Substitutions in an antibody Fv modeled against a bacterial ferredoxin

Target, ferredoxin from Bacteria candidate phyla: MDTEKIKIGKLMIDRNLCIGAASCIAVAPSTFELDPDNKAVLRRKAMPPTSDATARADLEDQGVDDEMLLLAAKSCPTQAIIVYDEEGKQIYP

Starting Fv: VH: EVQLVESGGGLVQPGGSLRLSCAASGFTSNIYLIHWVRQAPGKGLEWVAYIVVPRDKKSYADSVKGRFTISADTSKNTAYLQMNSLRAEDTAVYYCARQESKGGLEYWGQGTLVTVSS VL: DIQMTQSPSSLSASVGDRVTITCRASQSFLIVLAWYQQKPGKAPKLLIYSADKLQSGVPSRFSGSRSGTDFTLTISSLQPEDFATYYCQQTNFILQQSTFGQGTKVEIK

The two are predicted to dock like this:
Amino acid sequence: MDTEKIKIGKLMIDRNLCIGAASCIAVAPSTFELDPDNKAVLRRKAMPPTSDATARADLEDQGVDDEMLLLAAKSCPTQAIIVYDEEGKQIYP
Amino acid sequence: EVQLVESGGGLVQPGGSLRLSCAASGFTSNIYLIHWVRQAPGKGLEWVAYIVVPRDKKSYADSVKGRFTISADTSKNTAYLQMNSLRAEDTAVYYCARQESKGGLEYWGQGTLVTVSS
Amino acid sequence: DIQMTQSPSSLSASVGDRVTITCRASQSFLIVLAWYQQKPGKAPKLLIYSADKLQSGVPSRFSGSRSGTDFTLTISSLQPEDFATYYCQQTNFILQQSTFGQGTKVEIK
């Protein structure tokens, strides 16, 4: 159905690159939040937030689409958000 | 104890050049942004430029684009602002500021004065 | 480009007063906002980051909030050390720009 759009398979956050700029939360607050160390983490359905690789289906998104999630990744000044397609290939950065 | 120290300010004629330095000490993070922010006498703050370290992504305010160049030398823990074709309206105290863990400029130097006058 | 309109330019207040300062962005697109305090002859000091997060060591009488394109700094009960100039700063890493408001001077009445 969504053949012309990018399709995200999973996201992860490299905590070593994250500086807490909070751009990703501004773009997609349903999916991203800051943890107590002021690092971005991925919100998950019925599970604690994590920076670990998280399947797209497990992300809390409240209707946020894959284009918006990619924009959130691009908004990070240090490129801390890693985006993979459905085949596990890194597509951003 | 973390510290940022600006240097290189002074008096220069219009059309002249200066290079400002922002020396950092005591910081442990390898990933950060350096901003230059200026303040003309009696005026407010004006953002000038930032650089993302080490990825070397740069951005400039329209008022300085083409005349100023921001750079960083990580081996010396120092950022620079090369200012060319200086104008009277560039007269200001120039601050460097460091962003490394929050959505704001956490650390500031004391500033260095640049005066552009005949 | 995103423009920031800060108001008021100045205000007079007494110790104990509630003070509200507003920055309005020309558009709401992907703004990360911070608030700073500056005293004469000193560098600015970060008060609020990410619109509503209190910087370490800053008293809890300071707070930030956002409603659409309007960002607000509130001092719930003004203290003698709070007489200073306050600035907002927006940063947008997609547009690769940052802008300060023109400042608000808070003076003793």

Binder residues are marked HC (heavy chain) or LC (light chain), and unmarked residues belong to the target. Numbering runs sequentially along each chain. All structures and binding outcomes here were computed, not measured.

The site was made largely of small or nonpolar side chains. In the starting design, CDR-H3 residues HC S101, HC K102 and HC G103 formed backbone-to-backbone hydrogen bonds with the target loop at I19 and G20. HC I31 lay against L17, I19 and T78. HC L33, HC V52 and LC F93 gathered around P77, and HC R55 hydrogen-bonded to Q79. LC L30, LC V32 and LC I94 covered the helical residues S23, V27, L71, K74 and S75.

1. LC F93Y/I94L likely favored complex formation relative to the starting design. In CDR-L3, LC Y93 kept an aromatic ring against P77 and also reached A21, while LC L94 covered L71, K74 and S75 as isoleucine had. HC Q99 also came to rest on I19. These conservative changes may have refined the fit, though their contributions could not be separated. Both were carried forward.

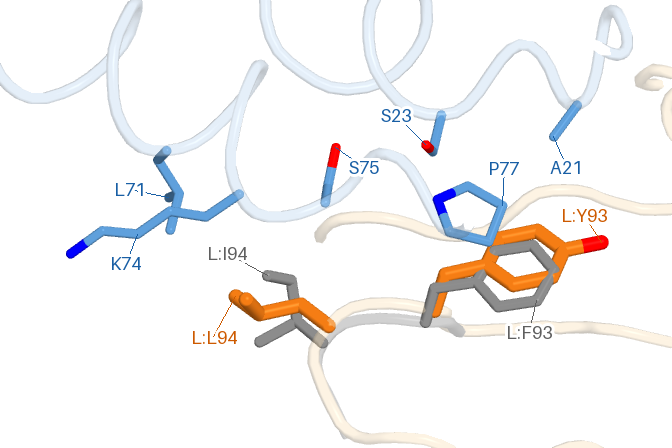
LC F93Y/I94L beside A21, S23, L71, K74, S75 and P77, with old side chains gray, new ones orange and target residues blue. In every panel, a dashed line is a polar contact in that particular model; a bond that most other predictions lack is treated as absent in the text.

2. Modeling suggested that HC I31F/V52K greatly loosened binding compared with the best design so far. HC I31 in CDR-H1 had contacted L17, I19 and T78, and HC V52 in CDR-H2 had touched P77. The candidate could not be placed reliably, so its new contacts were unknown. A bulky ring may have crowded the first patch, or a charge may have suited the nonpolar proline poorly. The pair was dropped.

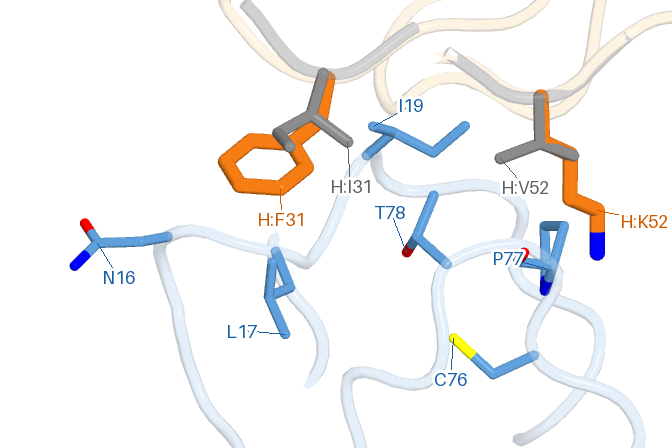
HC I31F/V52K laid onto the earlier design's pose, near L17, I19, P77 and T78.

3. For LC L30Y/V32I, the prediction was, in a word, better. In CDR-L1, LC L30 by then touched only V27, whereas tyrosine spanned A26, V27 and L71. LC I32 kept valine's contact with S23 and added A22. The larger side chains presumably covered this surface more fully, outweighing a lost contact between LC F29 and L71. This candidate became the best design so far.

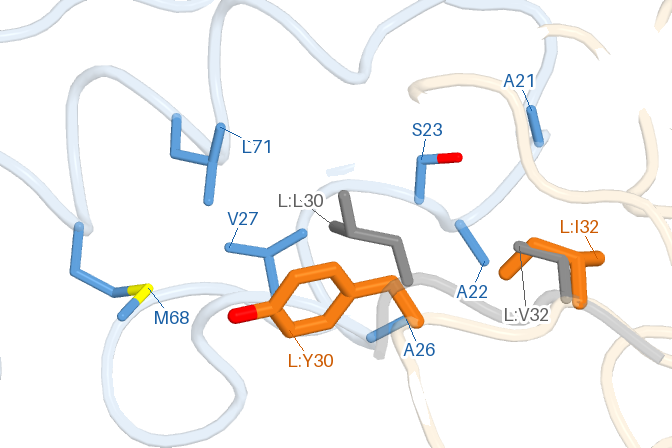
LC L30Y/V32I with A22, S23, A26, V27 and L71.

4. HC S101F with LC Y93D was examined next, and predicted binding was sharply diminished. HC S101 had hydrogen-bonded to I19 and N38, and LC Y93 had rested on A21 and P77. No dependable binding geometry emerged. Phenylalanine may have been too large for the closely paired loops, while aspartate offered a charge where a ring had met nonpolar surface. Neither was kept.

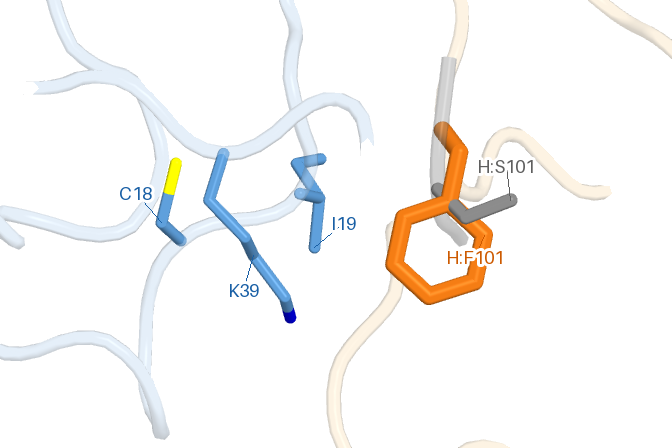
HC S101F with C18, I19 and K39.

5. The HC S101N/G103V candidate lost much of its predicted affinity and was set aside. The original residues had paired with the backbone of I19 and G20, and the model found no convincing placement for the altered Fv. Glycine permits close approach and backbone angles that branched valine resists, which could explain the loss, although asparagine may also have contributed.

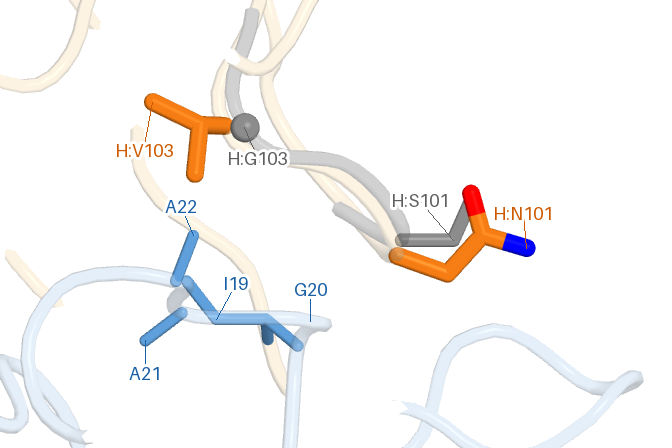
HC S101N/G103V beside I19, G20, A21 and A22.

6. HC L105I with LC Q96D was predicted to favor complex formation. Neither position, in CDR-H3 and CDR-L3 respectively, held a lasting contact with the target before or after. Elsewhere, HC V52 gained contact with T78, and HC R55 lost its hydrogen bond to Q79. The contacts did not explain the improvement, though an indirect effect on loop shape was possible. Both substitutions joined the best design so far.

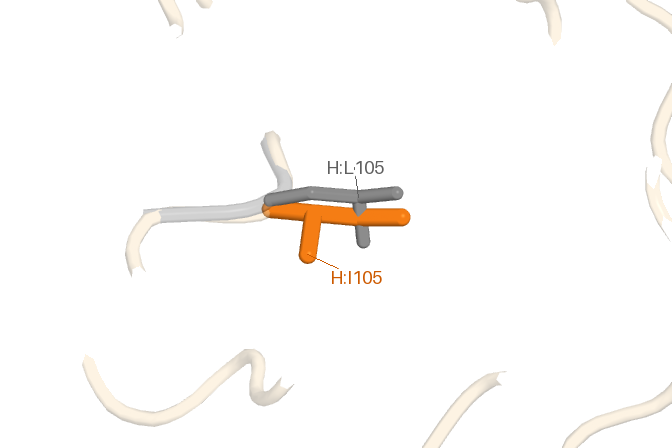
HC L105I, with no target residue near enough to be drawn.

7. The modeled complex suggested that HC I31T with LC Y30L loosened binding. Threonine kept L17 and T78 and hydrogen-bonded to the N16 backbone, but gave up I19. Leucine kept A26 and V27 but fell short of L71. LC I32 also parted from A22 and S23, and HC R55 moved its hydrogen bonding from the backbone of P77 to that of T78 and Q79. The new polar contacts apparently did not repay the lost packing, and the pair was dropped.

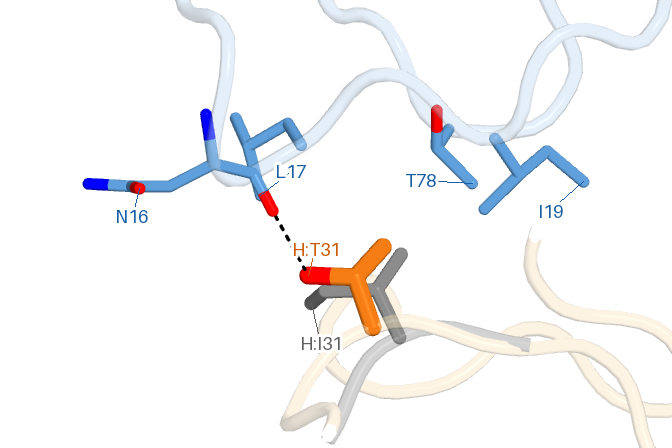
HC I31T with N16, L17, I19 and T78.

8. For HC K58T with LC Q55E, the computed verdict was roughly neutral. These CDR-H2 and CDR-L2 positions made no persistent contact with the target in either form, which probably explained why a more negative charge there mattered little. The best design so far was unchanged.

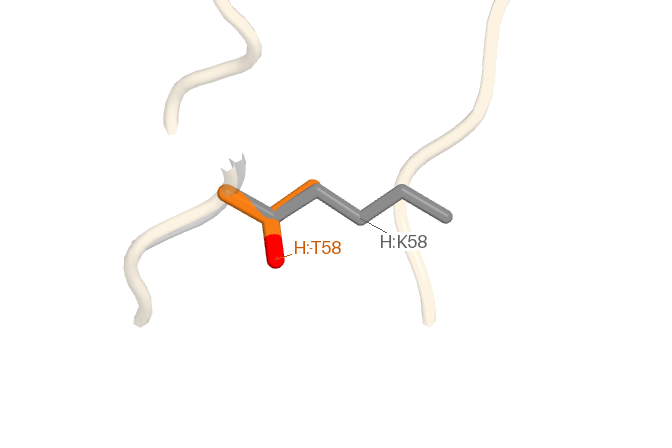
HC K58T, with no target residue within drawing distance.

9. When HC K102H was combined with LC Y93I, predicted binding fell steeply. HC K102 had paired with the I19 backbone and LC Y93 had lain against P77, but the candidate's orientation was too uncertain to assign new contacts. Histidine may have disturbed the loop pairing, or branched isoleucine may have been a poor substitute for a flat ring against proline. Neither was retained.

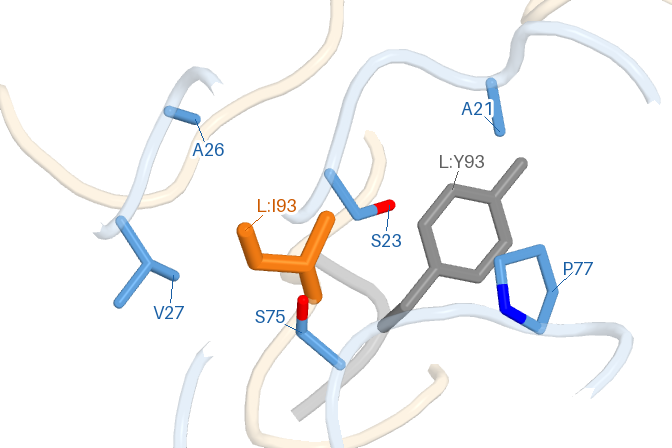
LC Y93I among A21, S23, A26, V27, S75 and P77.

10. The HC E100M/G103T candidate suffered a large loss of predicted affinity and was discarded. HC position 100 only grazed I19 with either side chain. HC T103 touched A21 and A22 but lacked glycine's backbone hydrogen bond to G20. Contacts of HC Q99 with I19, LC Y30 with L71 and LC I32 with S23 also disappeared, suggesting that a side chain at HC position 103 may have unseated the Fv.

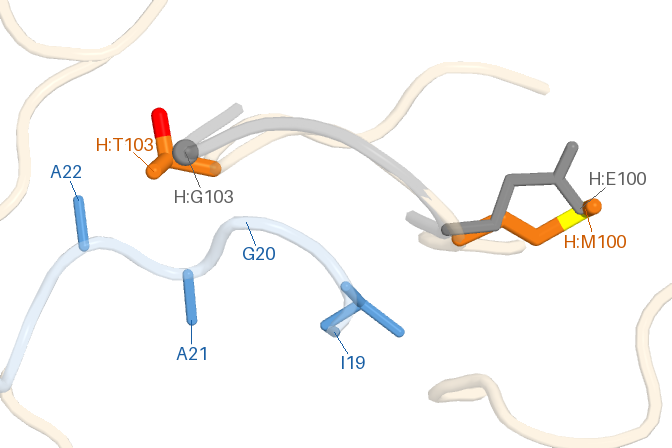
HC E100M/G103T near I19, G20, A21 and A22.

11. HC R55F with LC K53S was expected to disfavor complex formation. In CDR-H2, arginine had hydrogen-bonded to the P77 backbone and leaned on Q79. Phenylalanine, whose side chain cannot donate such a bond, settled against L17 and T78 instead. In CDR-L2, the shorter serine lost lysine's contact with L34. Either loss could have been responsible, and neither substitution was kept.

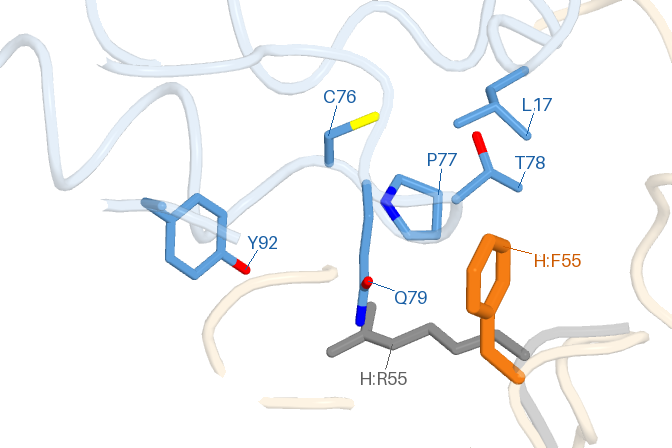
HC R55F with L17, P77, T78 and Q79.

12. In the modeled complex, HC E100I with LC L94D loosened binding greatly. HC position 100 stayed at the fringe of I19. LC L94 had sat against L71 and S75, whereas aspartate only brushed them and V27. Placing a short, charged side chain on this largely hydrophobic patch was the likelier cause, and a new contact between LC Y93 and S23 did not compensate. The candidate was set aside.

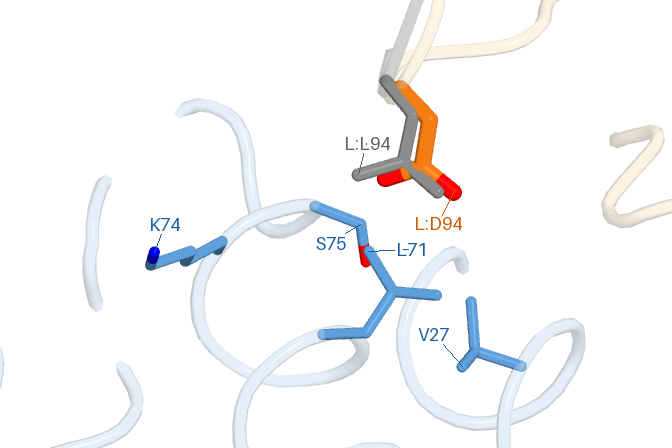
LC L94D beside V27, L71, K74 and S75.

13. Put briefly, HC I31T with LC L94G was predicted to be far worse and was not adopted. Threonine again bonded to the N16 backbone, this time keeping L17, I19 and T78, and HC R55 switched backbone partners as in candidate 7. LC G94 lost L71 and only skimmed K74 and S75. Together with candidate 12, this pointed to a need for nonpolar bulk at LC position 94.

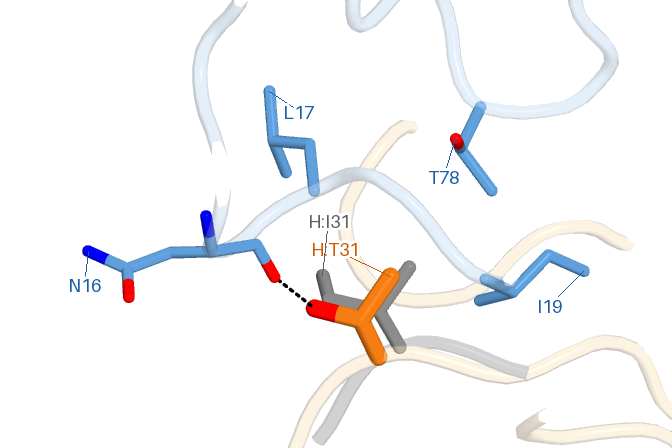
HC I31T near N16, L17, I19 and T78.

14. HC R55F/E100P was examined, and modeled binding was greatly diminished. Phenylalanine touched T78 and Q79 but again lacked the hydrogen bond to P77. Proline, like glutamate, scarcely met I19, while neighboring HC Q99 lost its contact there. The drop exceeded that of candidate 11, perhaps because proline constrained CDR-H3 beside its backbone pairing. The pair was dropped.

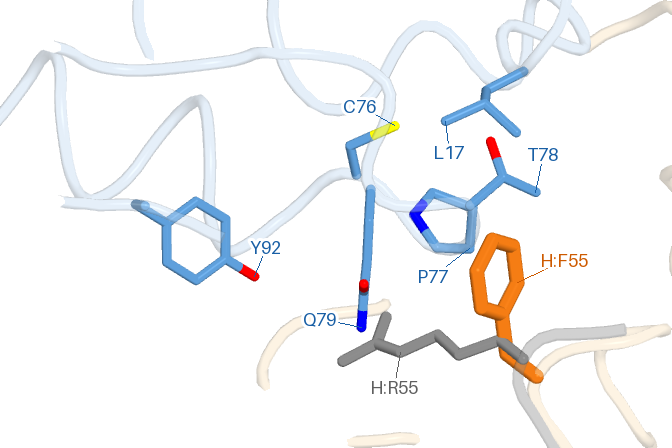
HC R55F beside L17, P77, T78 and Q79.

15. The HC I31N/G103E candidate showed far lower predicted affinity and was discarded. Asparagine bonded to the N16 backbone and kept L17, but lost I19 and T78. Glutamate gave up glycine's bond to G20, instead touching A21 and A22 and bonding to the backbone of A22 and S23. HC Q99 left I19, and LC I32 left A22. The added hydrogen bonds seemingly could not replace the original close fit.

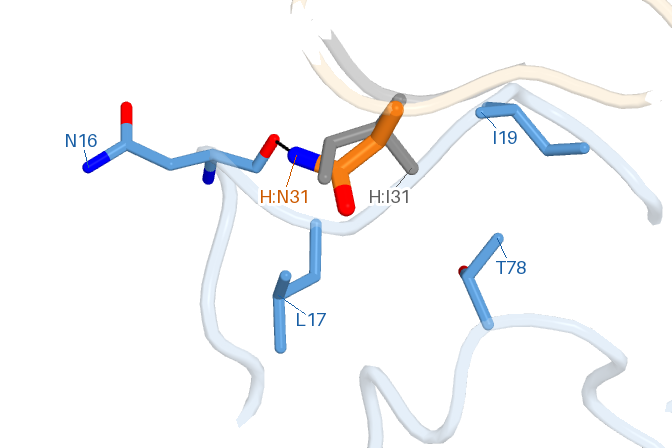
HC I31N with N16, L17, I19 and T78.

16. LC Y30L/Y93F, which restored the starting residues at both positions, likely disfavored complex formation in the model. Leucine again held A26 and V27 without reaching L71. Phenylalanine kept P77 and added A21, while HC Q99 lost I19. The shorter reach at LC position 30 was a plausible cause shared with candidate 7, although the hydroxyl of LC Y93 may also have mattered. Both tyrosines stayed.

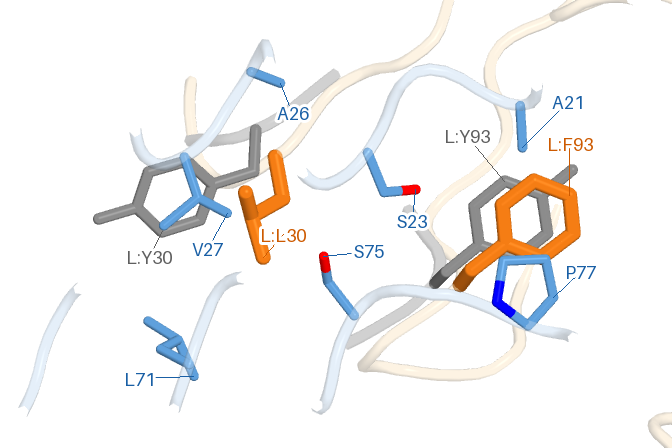
LC Y30L/Y93F with A21, A26, V27, L71 and P77.

17. Modeling indicated that HC I31H with LC Y93V bound much more loosely than the best design so far. Histidine retained L17 but not I19 or T78, and valine met S23 and S75 instead of P77. Contacts of HC Q99 with I19, LC Y30 with L71 and LC L94 with S75 were lost as well. Poorer packing by both chains probably accounted for the result, and neither substitution was kept.

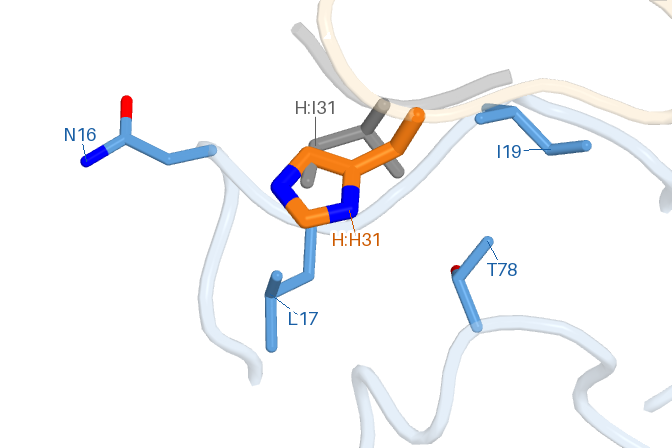
HC I31H beside N16, L17, I19 and T78.

The best design overall was candidate 6, which carried HC L105I and LC L30Y/V32I/F93Y/I94L/Q96D. It was predicted to bind far better than the starting Fv, and its interface was modeled with confidence.

Final Fv: VH: EVQLVESGGGLVQPGGSLRLSCAASGFTSNIYLIHWVRQAPGKGLEWVAYIVVPRDKKSYADSVKGRFTISADTSKNTAYLQMNSLRAEDTAVYYCARQESKGGIEYWGQGTLVTVSS VL: DIQMTQSPSSLSASVGDRVTITCRASQSFYIILAWYQQKPGKAPKLLIYSADKLQSGVPSRFSGSRSGTDFTLTISSLQPEDFATYYCQQTNYLLDQSTFGQGTKVEIK

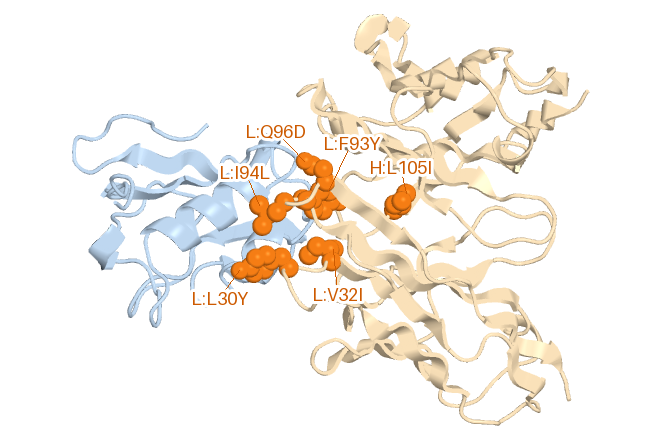
The whole final complex, with the target pale blue, the binder pale orange and side chains that differ from the start as orange spheres.

Against this target, the predictions favored a CDR-H3 whose backbone paired with I19 and G20 through HC S101, HC K102 and HC G103, with HC Q99 resting on I19. They also favored aliphatic HC I31 against L17, I19 and T78, compact HC V52 against P77 and T78, and a long hydrogen-bond donor, HC R55, at the P77 backbone. The preferred light chain offered broad packing: LC Y30 reaching across A26, V27 and L71, LC I32 over A22 and S23, aromatic LC Y93 on P77, and aliphatic LC L94 on L71 and S75. LC K53 added a contact with L34, while HC L105I and LC Q96D helped as a pair without steadily touching the target.

Because substitutions always came in pairs, the preferences of single positions remained inferences. The predictions argued against replacing HC G103, adding bulk or rigidity to the loop around it, and removing the ring at LC position 93 or the arginine at HC position 55. They also disfavored polar or aromatic residues at HC position 31, a return to leucine at LC position 30, and aspartate or glycine at LC position 94. Overall, they favored keeping the backbone pairing and extending nonpolar coverage over trading either for new side-chain hydrogen bonds.